# Substitutions in a minibinder against 3-dehydroquinate dehydratase

Target, 3-dehydroquinate dehydratase: MSFDQRKVEINKQMILMPINTGVSEKDILKQAEEKKLQPEMMEWRIDYFKDVVLMNRLLEVTGKVKNVMGTIPILITFRSQKFGGKTELDSEDAYLNLVKIVIDFKLGYAVDIEQGHVSDRVKGLIKDAKSKEVQVVLF

Starting binder, 88 residues: SKTKAEKKAIKAVQDAELDALGKELKALLKEAESKKLKKKLKEYLIYYTKFLLALVVAAKSITNNKAIKKNIDGIKKIIKEIKEGLAQ

This is the structural model for those sequences.
Amino acid sequence: MSFDQRKVEINKQMILMPINTGVSEKDILKQAEEKKLQPEMMEWRIDYFKDVVLMNRLLEVTGKVKNVMGTIPILITFRSQKFGGKTELDSEDAYLNLVKIVIDFKLGYAVDIEQGHVSDRVKGLIKDAKSKEVQVVLF
Amino acid sequence: SKTKAEKKAIKAVQDAELDALGKELKALLKEAESKKLKKKLKEYLIYYTKFLLALVVAAKSITNNKAIKKNIDGIKKIIKEIKEGLAQ
């Protein structure tokens, strides 16, 4: 019925997007089917995904999510546990490396980057996203 | 169950295994880039090989031995698939 939503600015437009919080692949795909009915954009909170640290699984499920969403853009967000996320990564490096993979392999149209990390690494990710034409949502 | 010293020793072995997989993946990437393959298959194999190279780097930032092992097993499985694709 009612879904979690997030309002973000991308390219000087405020976009209200439903949030996919699926835990299993099946749940993620079910939520994608439901949320593609709101065609502007979907946020995918991958920290809810039980297999997110298994990167081959993340890549596989991402492909299936993109197939469901078609041309509807996806914001990929890993919310770290210190900001209320559902999966604890072992280190700041694990978070930053996950975000770098999302950018380098264009897993989403946009990526959420948490600013509460080592400043030089965050700036590097923003530059990488720009060069890959991946939109950045700063948190 | 395992001590801090034991976990560290296991991770050192896992990091060495990841390094060996990285070397193998670099060779596979060169093979995929040079081999005459259909365009879509070639692009697919290059993309996945590069992804696995990045995963090798990212996996070294993981400290949980079970999570590292699962990533190593996943890399090995996909390497087998890449080799099968290159044999086309």
């Amino acid at each position: 019925m009612s879904f979690d939503q997030r309002k973000v600015e991308i390219n000087k437009q405020m976009i209200l997007m439903p949030i996919n919080t699926g835990v299993s692949e099946k749940d993620i795909l079910k939520q994608a089917e439901e949320k593609k009915l709101q065609p502007e954009m979907m946020e995918w909170r991958i920290d809810y995904f039980k297999d997110v640290v298994l990167m081959n699984r993340l890549l596989e499920v991402t492909g299936k999510v993109k197939n469901v969403m078609g041309t509807i853009p996806i914001l990929i967000t890993f919310r770290s546990q210190k900001f209320g996320g559902k999966t604890e990564l072992d280190s700041e490096d694990a978070y930053l490396n996950l975000v770098k993979i999302v950018i380098d392999f264009k897993l989403g149209y946009a990526v959420d980057i948490e600013q509460g990390h080592v400043s030089d690494r965050v700036k590097g990710l923003i530059k990488d996203a720009k060069s890959k034409e991946v939109q950045v949502v700063l948190f | 169950s395992k001590t801090k010293a034991e976990k560290k020793a296991i991770k050192a072995v896992q990091d060495a295994e990841l390094d060996a997989l990285g070397k193998e993946l670099k060779a596979l990437l060169k093979e995929a880039e040079s081999k005459k393959l259909k365009k879509k298959l070639k692009e697919y194999l290059i993309y996945y090989t590069k992804f696995l190279l990045a995963l090798v780097v990212a996996a070294k930032s993981i400290t949980n031995n079970k999570a590292i092992k699962k990533n190593i097993d996943g890399i090995k499985k996909i390497i087998k698939e890449i080799k099968e694709g290159l044999a086309q």

The target site combines helical residues (M55, N56, L59, D93, A94, N97, L98, I101, F105) with loop residues (V53, L54, D90, S91, L107). The binder faces it with helix 2, helix 3 and the loop between them. All structures and outcomes here are computed predictions, untested by experiment.

Each mutant is made from, and compared with, the current lead: the best design so far, initially the starting binder.

## Helix 2 and the adjoining loop

Q: Binder S61 lies against target D93 and hydrogen-bonds to N97 and, through its backbone, to S91. Were the binder to carry S61E, how would it fare?

A: Likely far worse than the current lead. No reliable binding pose emerges. Glutamate may be too long for this spot, and its charge may repel target D93.

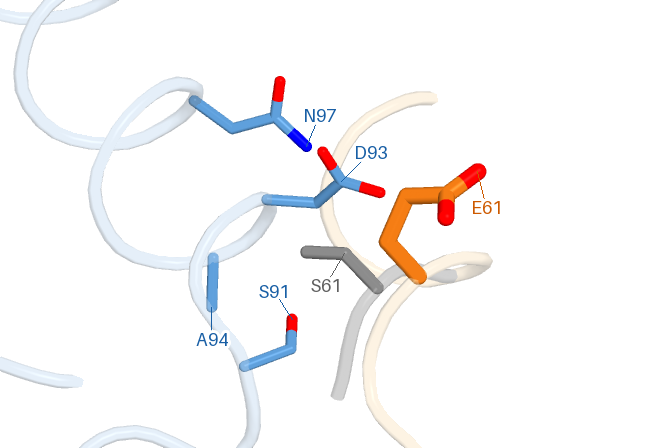
S61E, with the old side chain in gray, the new one in orange, and target S91, D93, A94 and N97 in blue. The close-ups each come from a single predicted structure, whose polar contacts are dashed; the text goes by what most predictions agree on, which may be fewer bonds.

Q: Binder I62, in the loop, only grazes target D90. Quick check on I62K: gain, loss or wash?

A: A large predicted loss. The binder's placement becomes uncertain. So slight a contact hardly explains this, though isoleucine may help shape the loop in a way lysine cannot.

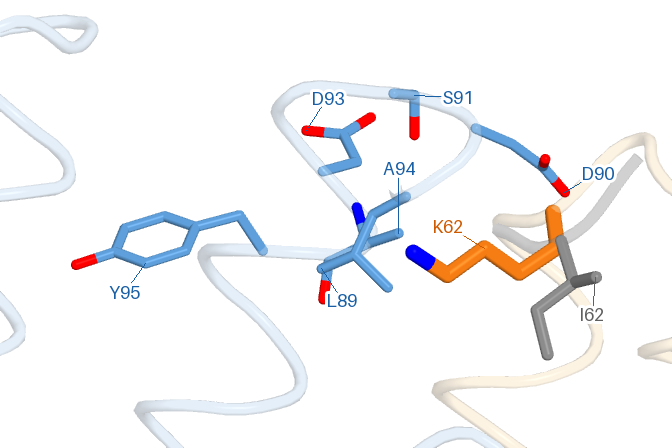
I62K, laid onto the earlier design's pose, with target L89, D90, S91, D93, A94 and Y95.

Q: Binder F51 sits against target M55, L59, I101 and F105, while binder T63 touches target D90 and hydrogen-bonds to it through backbone and side chain. How does F51M+T63Y alter recognition?

A: Predicted recognition worsens sharply, leaving no dependable pose. A hydrophobic contact and a polar one change together, so neither substitution can take the blame from this mutant alone.

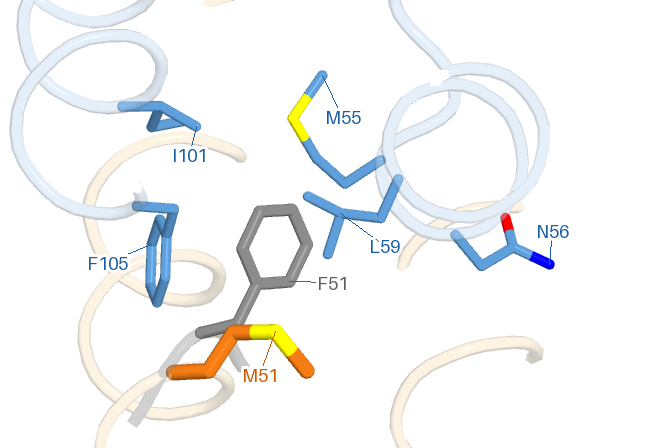
F51M with target M55, N56, L59, I101 and F105.

Q: How would the binder fare with F51R, which replaces the ring lying against target M55, L59, I101 and F105?

A: Likely far worse, with no convincing pose. Burying a charge among these nonpolar side chains is probably costly.

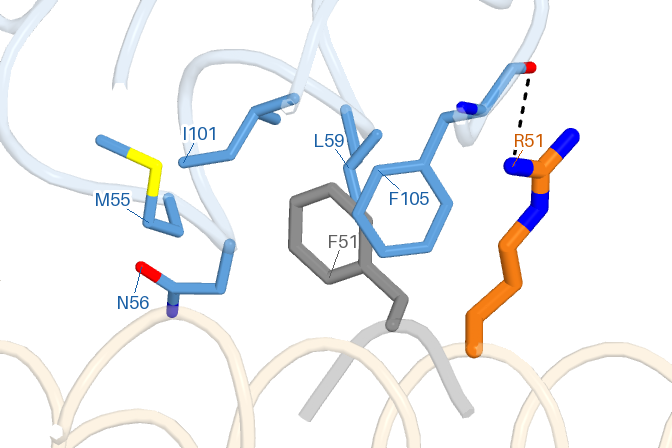
F51R with target M55, N56, L59, I101 and F105.

Q: Binder Y47 rests on target L59 and F105 and hydrogen-bonds to the F105 backbone. Is Y47L a gain, a loss or a wash?

A: A predicted loss, and the pose becomes doubtful. Leucine remains hydrophobic, but its side chain cannot donate a hydrogen bond, which may be what matters here.

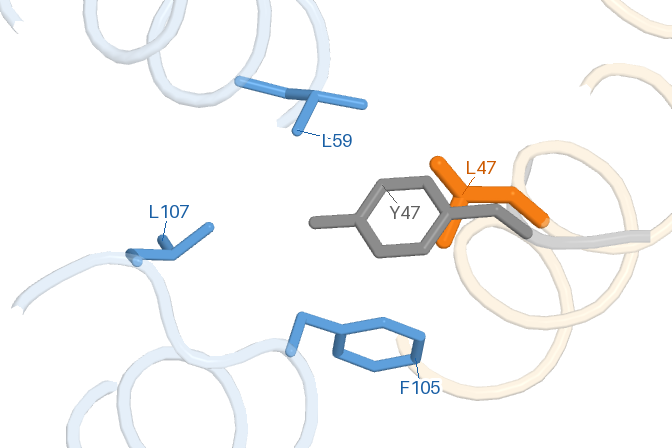
Y47L with target L59, F105 and L107.

Q: Binder F51 meets the hydrophobic patch around target M55, and binder T63 bonds to target D90. What does F51I+T63K do to recognition?

A: Recognition is predicted to be much worse, and the binder has no clear placement. Isoleucine may cover the patch poorly, lysine may disturb the loop, or both.

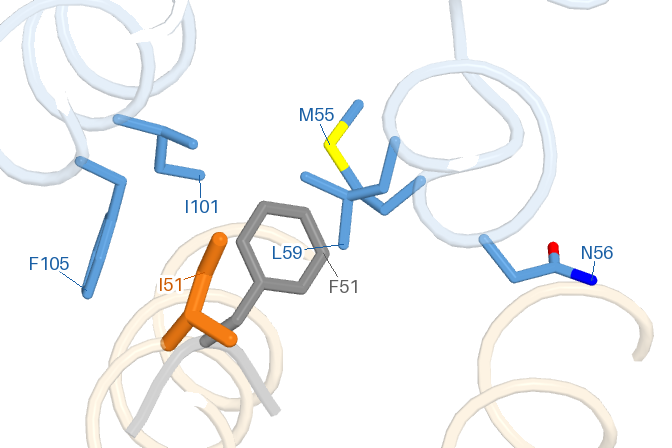
F51I with target M55, N56, L59, I101 and F105.

## Around target N56, M55 and D90

Q: Binder I78, on helix 3, presses against target N56. Were the binder to carry I78A, how would it fare?

A: Likely far better, and this mutant becomes the current lead. A78 only brushes target N56, but the backbone of binder G74 gains a hydrogen bond to that residue. Binder Y47 loses contact with target L59. The smaller side chain plausibly lets helix 3 settle closer, trading a bulky nonpolar contact for a bond that suits asparagine.

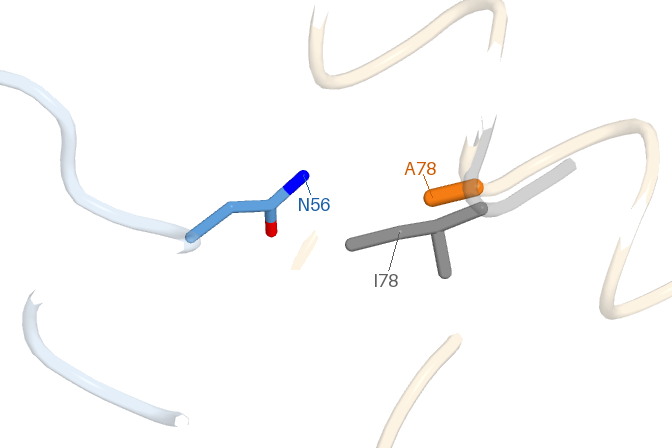
I78A with target N56.

Q: Binder F51 covers the target's hydrophobic patch, and binder I62 just reaches target D90. Quick check on F51H+I62K: gain, loss or wash?

A: A large predicted loss, without a trustworthy pose. I62K is damaging by itself in the starting binder, so this says little about histidine's smaller, more polar ring.

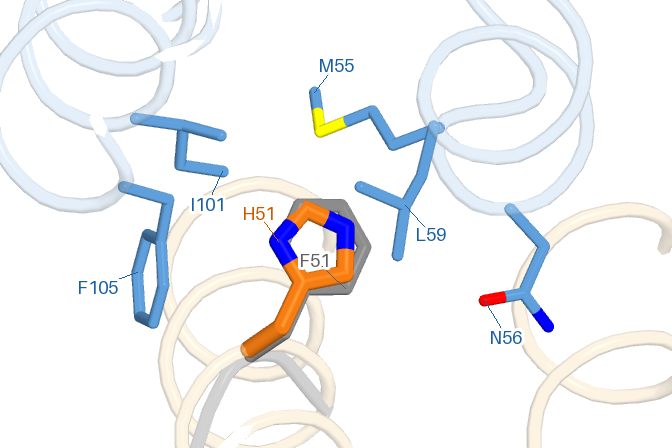
F51H, laid onto the earlier design's pose, with target M55, N56, L59, I101 and F105.

Q: Binder I75, on helix 3, makes only faint contact with target N56. How does I75L alter recognition?

A: Predicted recognition is essentially unchanged, and the current lead keeps I75. Leucine touches target N56 just as lightly, as might be expected of a similar side chain at a marginal contact.

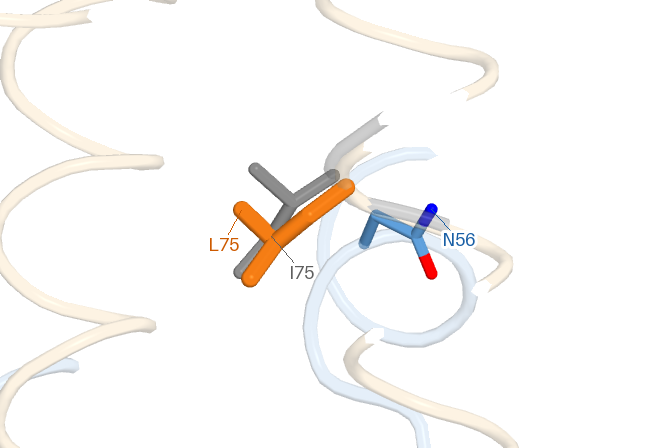
I75L with target N56.

Q: Binder A58, on helix 2, lies against target M55, and binder I62 skims target D90. How would the binder fare with A58S+I62K?

A: Likely far worse, with no settled pose. I62K could again account for the loss, leaving the effect of serine unknown.

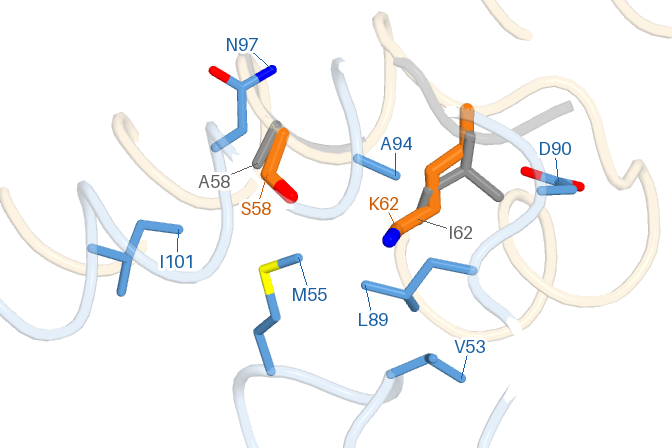
A58S+I62K, laid onto the earlier design's pose, with target V53, M55, L89, D90, A94, N97 and I101.

Q: I62R replaces the same loop isoleucine that grazes target D90. Gain, loss or wash?

A: A large predicted loss. R62 lies against target D90 and forms a salt bridge with it, but the pose shifts, and binder S61 loses its backbone bond to target S91 and its contact with D93. Together with lysine, this suggests that a long, charged side chain fits badly here, even when it finds a partner.

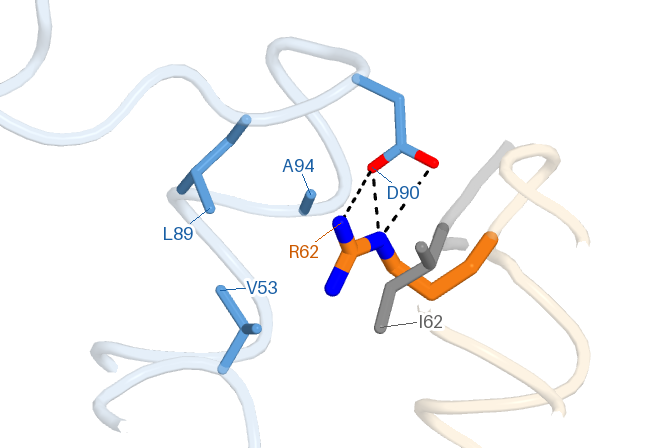
I62R with target V53, L89, D90 and A94.

Q: Binder F51 spans target M55, L59, I101 and F105. How does F51V alter recognition?

A: Modelled recognition worsens greatly, and no credible pose remains. Valine is nonpolar but probably too short to span the patch, so hydrophobicity alone seems insufficient.

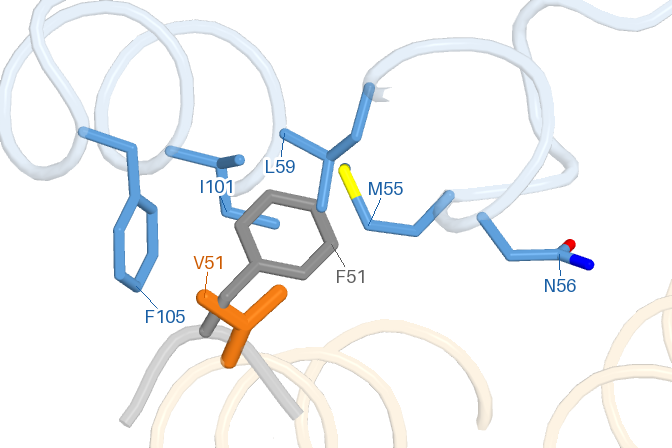
F51V with target M55, N56, L59, I101 and F105.

Q: Binder L52, on helix 2, scarcely reaches target N56. Were the binder to carry L52Q, how would it fare?

A: Likely far better, and the current lead now carries I78A+L52Q. Q52 hydrogen-bonds to target N56, and binder N71 gains contact with target L54. Glutamine's amide can both donate and accept hydrogen bonds, which probably makes it a better partner for asparagine than leucine is.

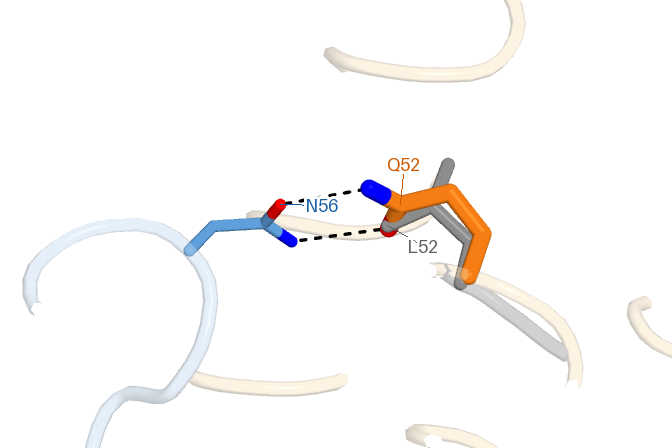
L52Q with target N56.

## Across the site, from target F105 to the D90 loop

Q: Binder Y47 now rests on target F105 and bonds to its backbone. Quick check on Y47R: gain, loss or wash?

A: A predicted wash, so Y47 stays. Arginine gives up the packing but keeps the hydrogen bond. Set beside the loss with leucine, this suggests that a long hydrogen-bond donor matters more here than a ring.

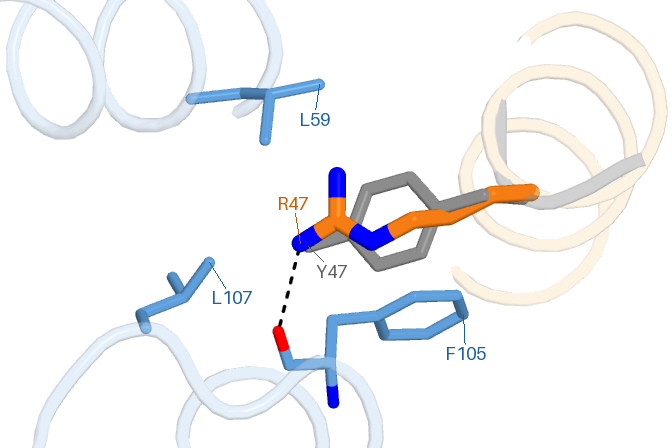
Y47R with target L59, F105 and L107.

Q: Binder N64, in the loop, bonds through its backbone to target D90. How does N64V alter recognition?

A: Predicted recognition is about the same, and N64 stays. Valine keeps the backbone bond and meets target V53, L89 and D90, while binder I62 gains contact with target V53 and A94. However, binder S61 loses its bond to target S91, and binder T63 its packing against target D90. The gains and losses may cancel.

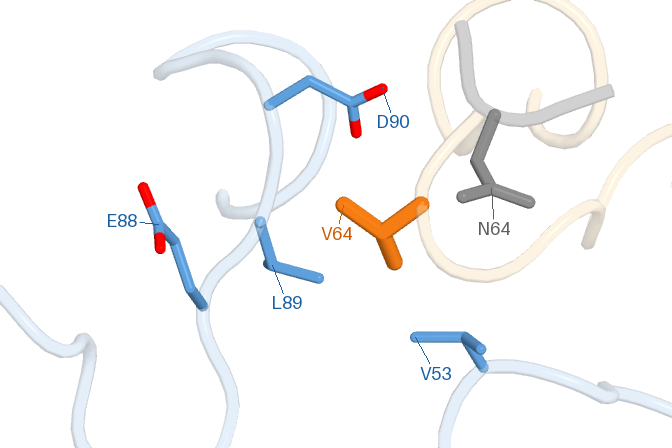
N64V with target V53, E88, L89 and D90.

Q: Binder Y48 leans on target L59, and binder A58 now lightly touches target N97 and I101. How would the binder fare with Y48W+A58Y?

A: Likely on par with the current lead, so neither substitution is kept. W48 contacts target N56 and L59, and Y58 reaches target M55, A94, N97, L98 and I101. The contacts do not explain why this wider coverage brings no benefit, and one substitution could be masking the other.

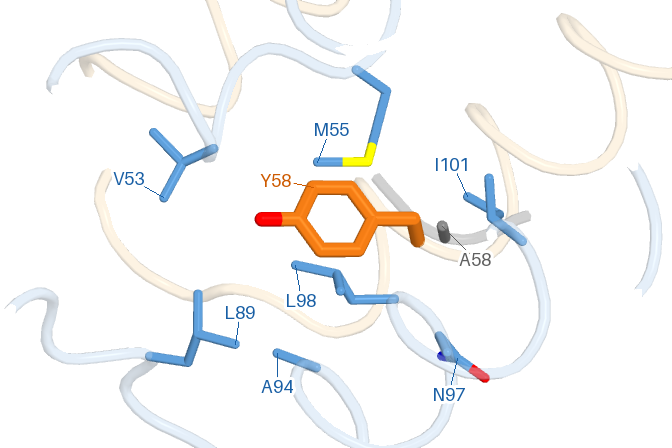
A58Y with target V53, M55, L89, A94, N97, L98 and I101.

Q: Binder L55 sits against target M55, while binder A58 brushes target N97 and I101. Is L55A+A58F a gain, a loss or a wash?

A: A predicted gain, and both substitutions join the current lead. A55 still touches target M55, and F58 nestles against target V53, M55, A94, N97 and L98. The ring may fill a largely nonpolar hollow while alanine, one helical turn away, makes room. Neither is tested alone, so the credit belongs to the pair.

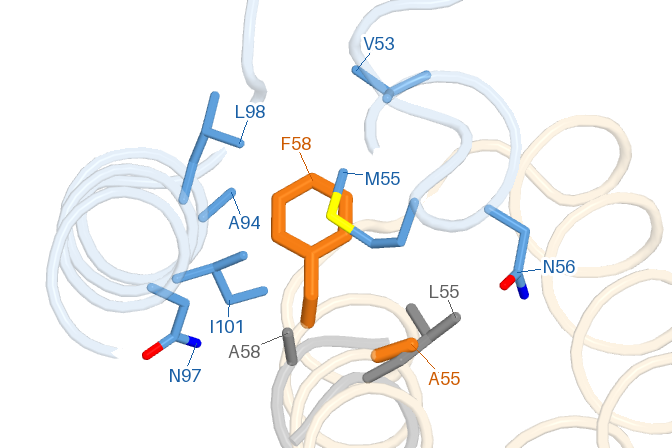
L55A+A58F with target V53, M55, N56, A94, N97, L98 and I101.

Q: Binder A54 lies against target I101 and F105. What does A54S do to recognition?

A: Little change is predicted, and the current lead keeps A54. Serine holds both contacts, though binder F58 loses its contact with target N97. Serine is probably small enough to fit the same space.

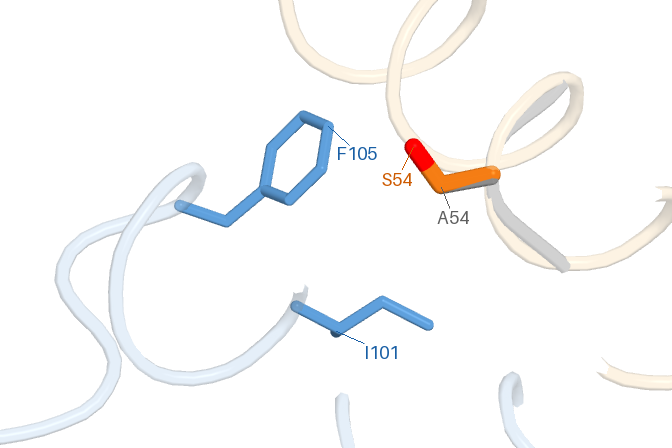
A54S with target I101 and F105.

Q: Binder T63 touches target D90 and bonds to it through both backbone and side chain. Were the binder to carry T63Y, how would it fare?

A: Likely on par with the current lead, which keeps T63. Tyrosine retains the packing and the backbone bond, so the lost side-chain bond appears dispensable. This points to F51M as the likelier problem in F51M+T63Y, although that mutant has a different background.

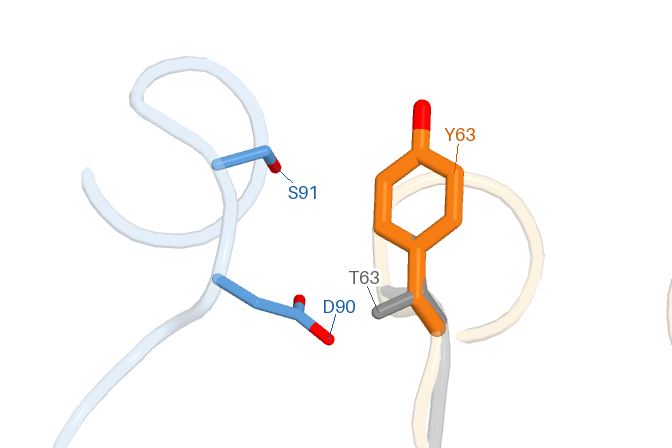
T63Y with target D90 and S91.

## The whole interface

The best design carries L52Q+L55A+A58F+I78A. It ranks far above the starting binder in the predictions, and its interface is modelled with confidence.

Final binder: SKTKAEKKAIKAVQDAELDALGKELKALLKEAESKKLKKKLKEYLIYYTKFQLAAVVFAKSITNNKAIKKNIDGIKKAIKEIKEGLAQ

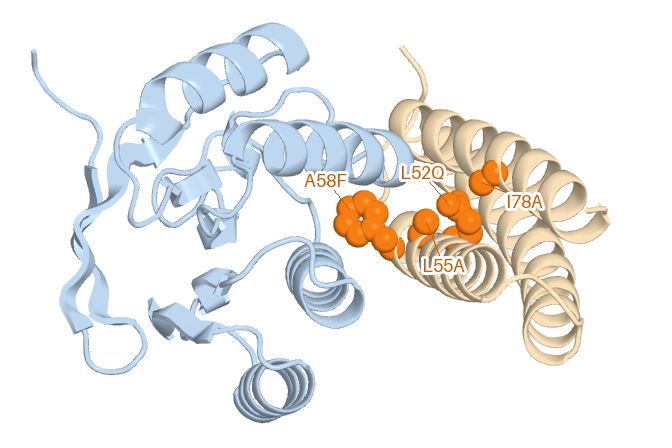
The final complex, with the target in pale blue, the binder in pale orange and the side chains that differ from the start as orange spheres.

Over the target's hydrophobic surface, the predictions favor phenylalanine at binder position 51, spanning target M55, L59, I101 and F105. Arginine and valine each fare far worse there, as does every double mutant that replaces the ring. They also favor phenylalanine at binder position 58 paired with alanine at 55, while either alanine or serine serves at 54.

At target N56, they favor polar partners and room to approach: glutamine at binder position 52, and alanine at 78 with the G74 backbone making a hydrogen bond. Nearby, binder K70 and N71 contact target L54, and N71 bonds to the backbone of target V53 and M55, though neither binder position is varied.

At the edges, they favor a side chain at binder position 47, such as tyrosine or arginine, that can bond to the target F105 backbone, along with S61, I62 and a loop backbone that bonds to target D90. Binder positions 63 and 64 tolerate some change. The predictions argue against leucine at 47, glutamate at 61, and lysine or arginine at 62, even with an acidic target residue within reach.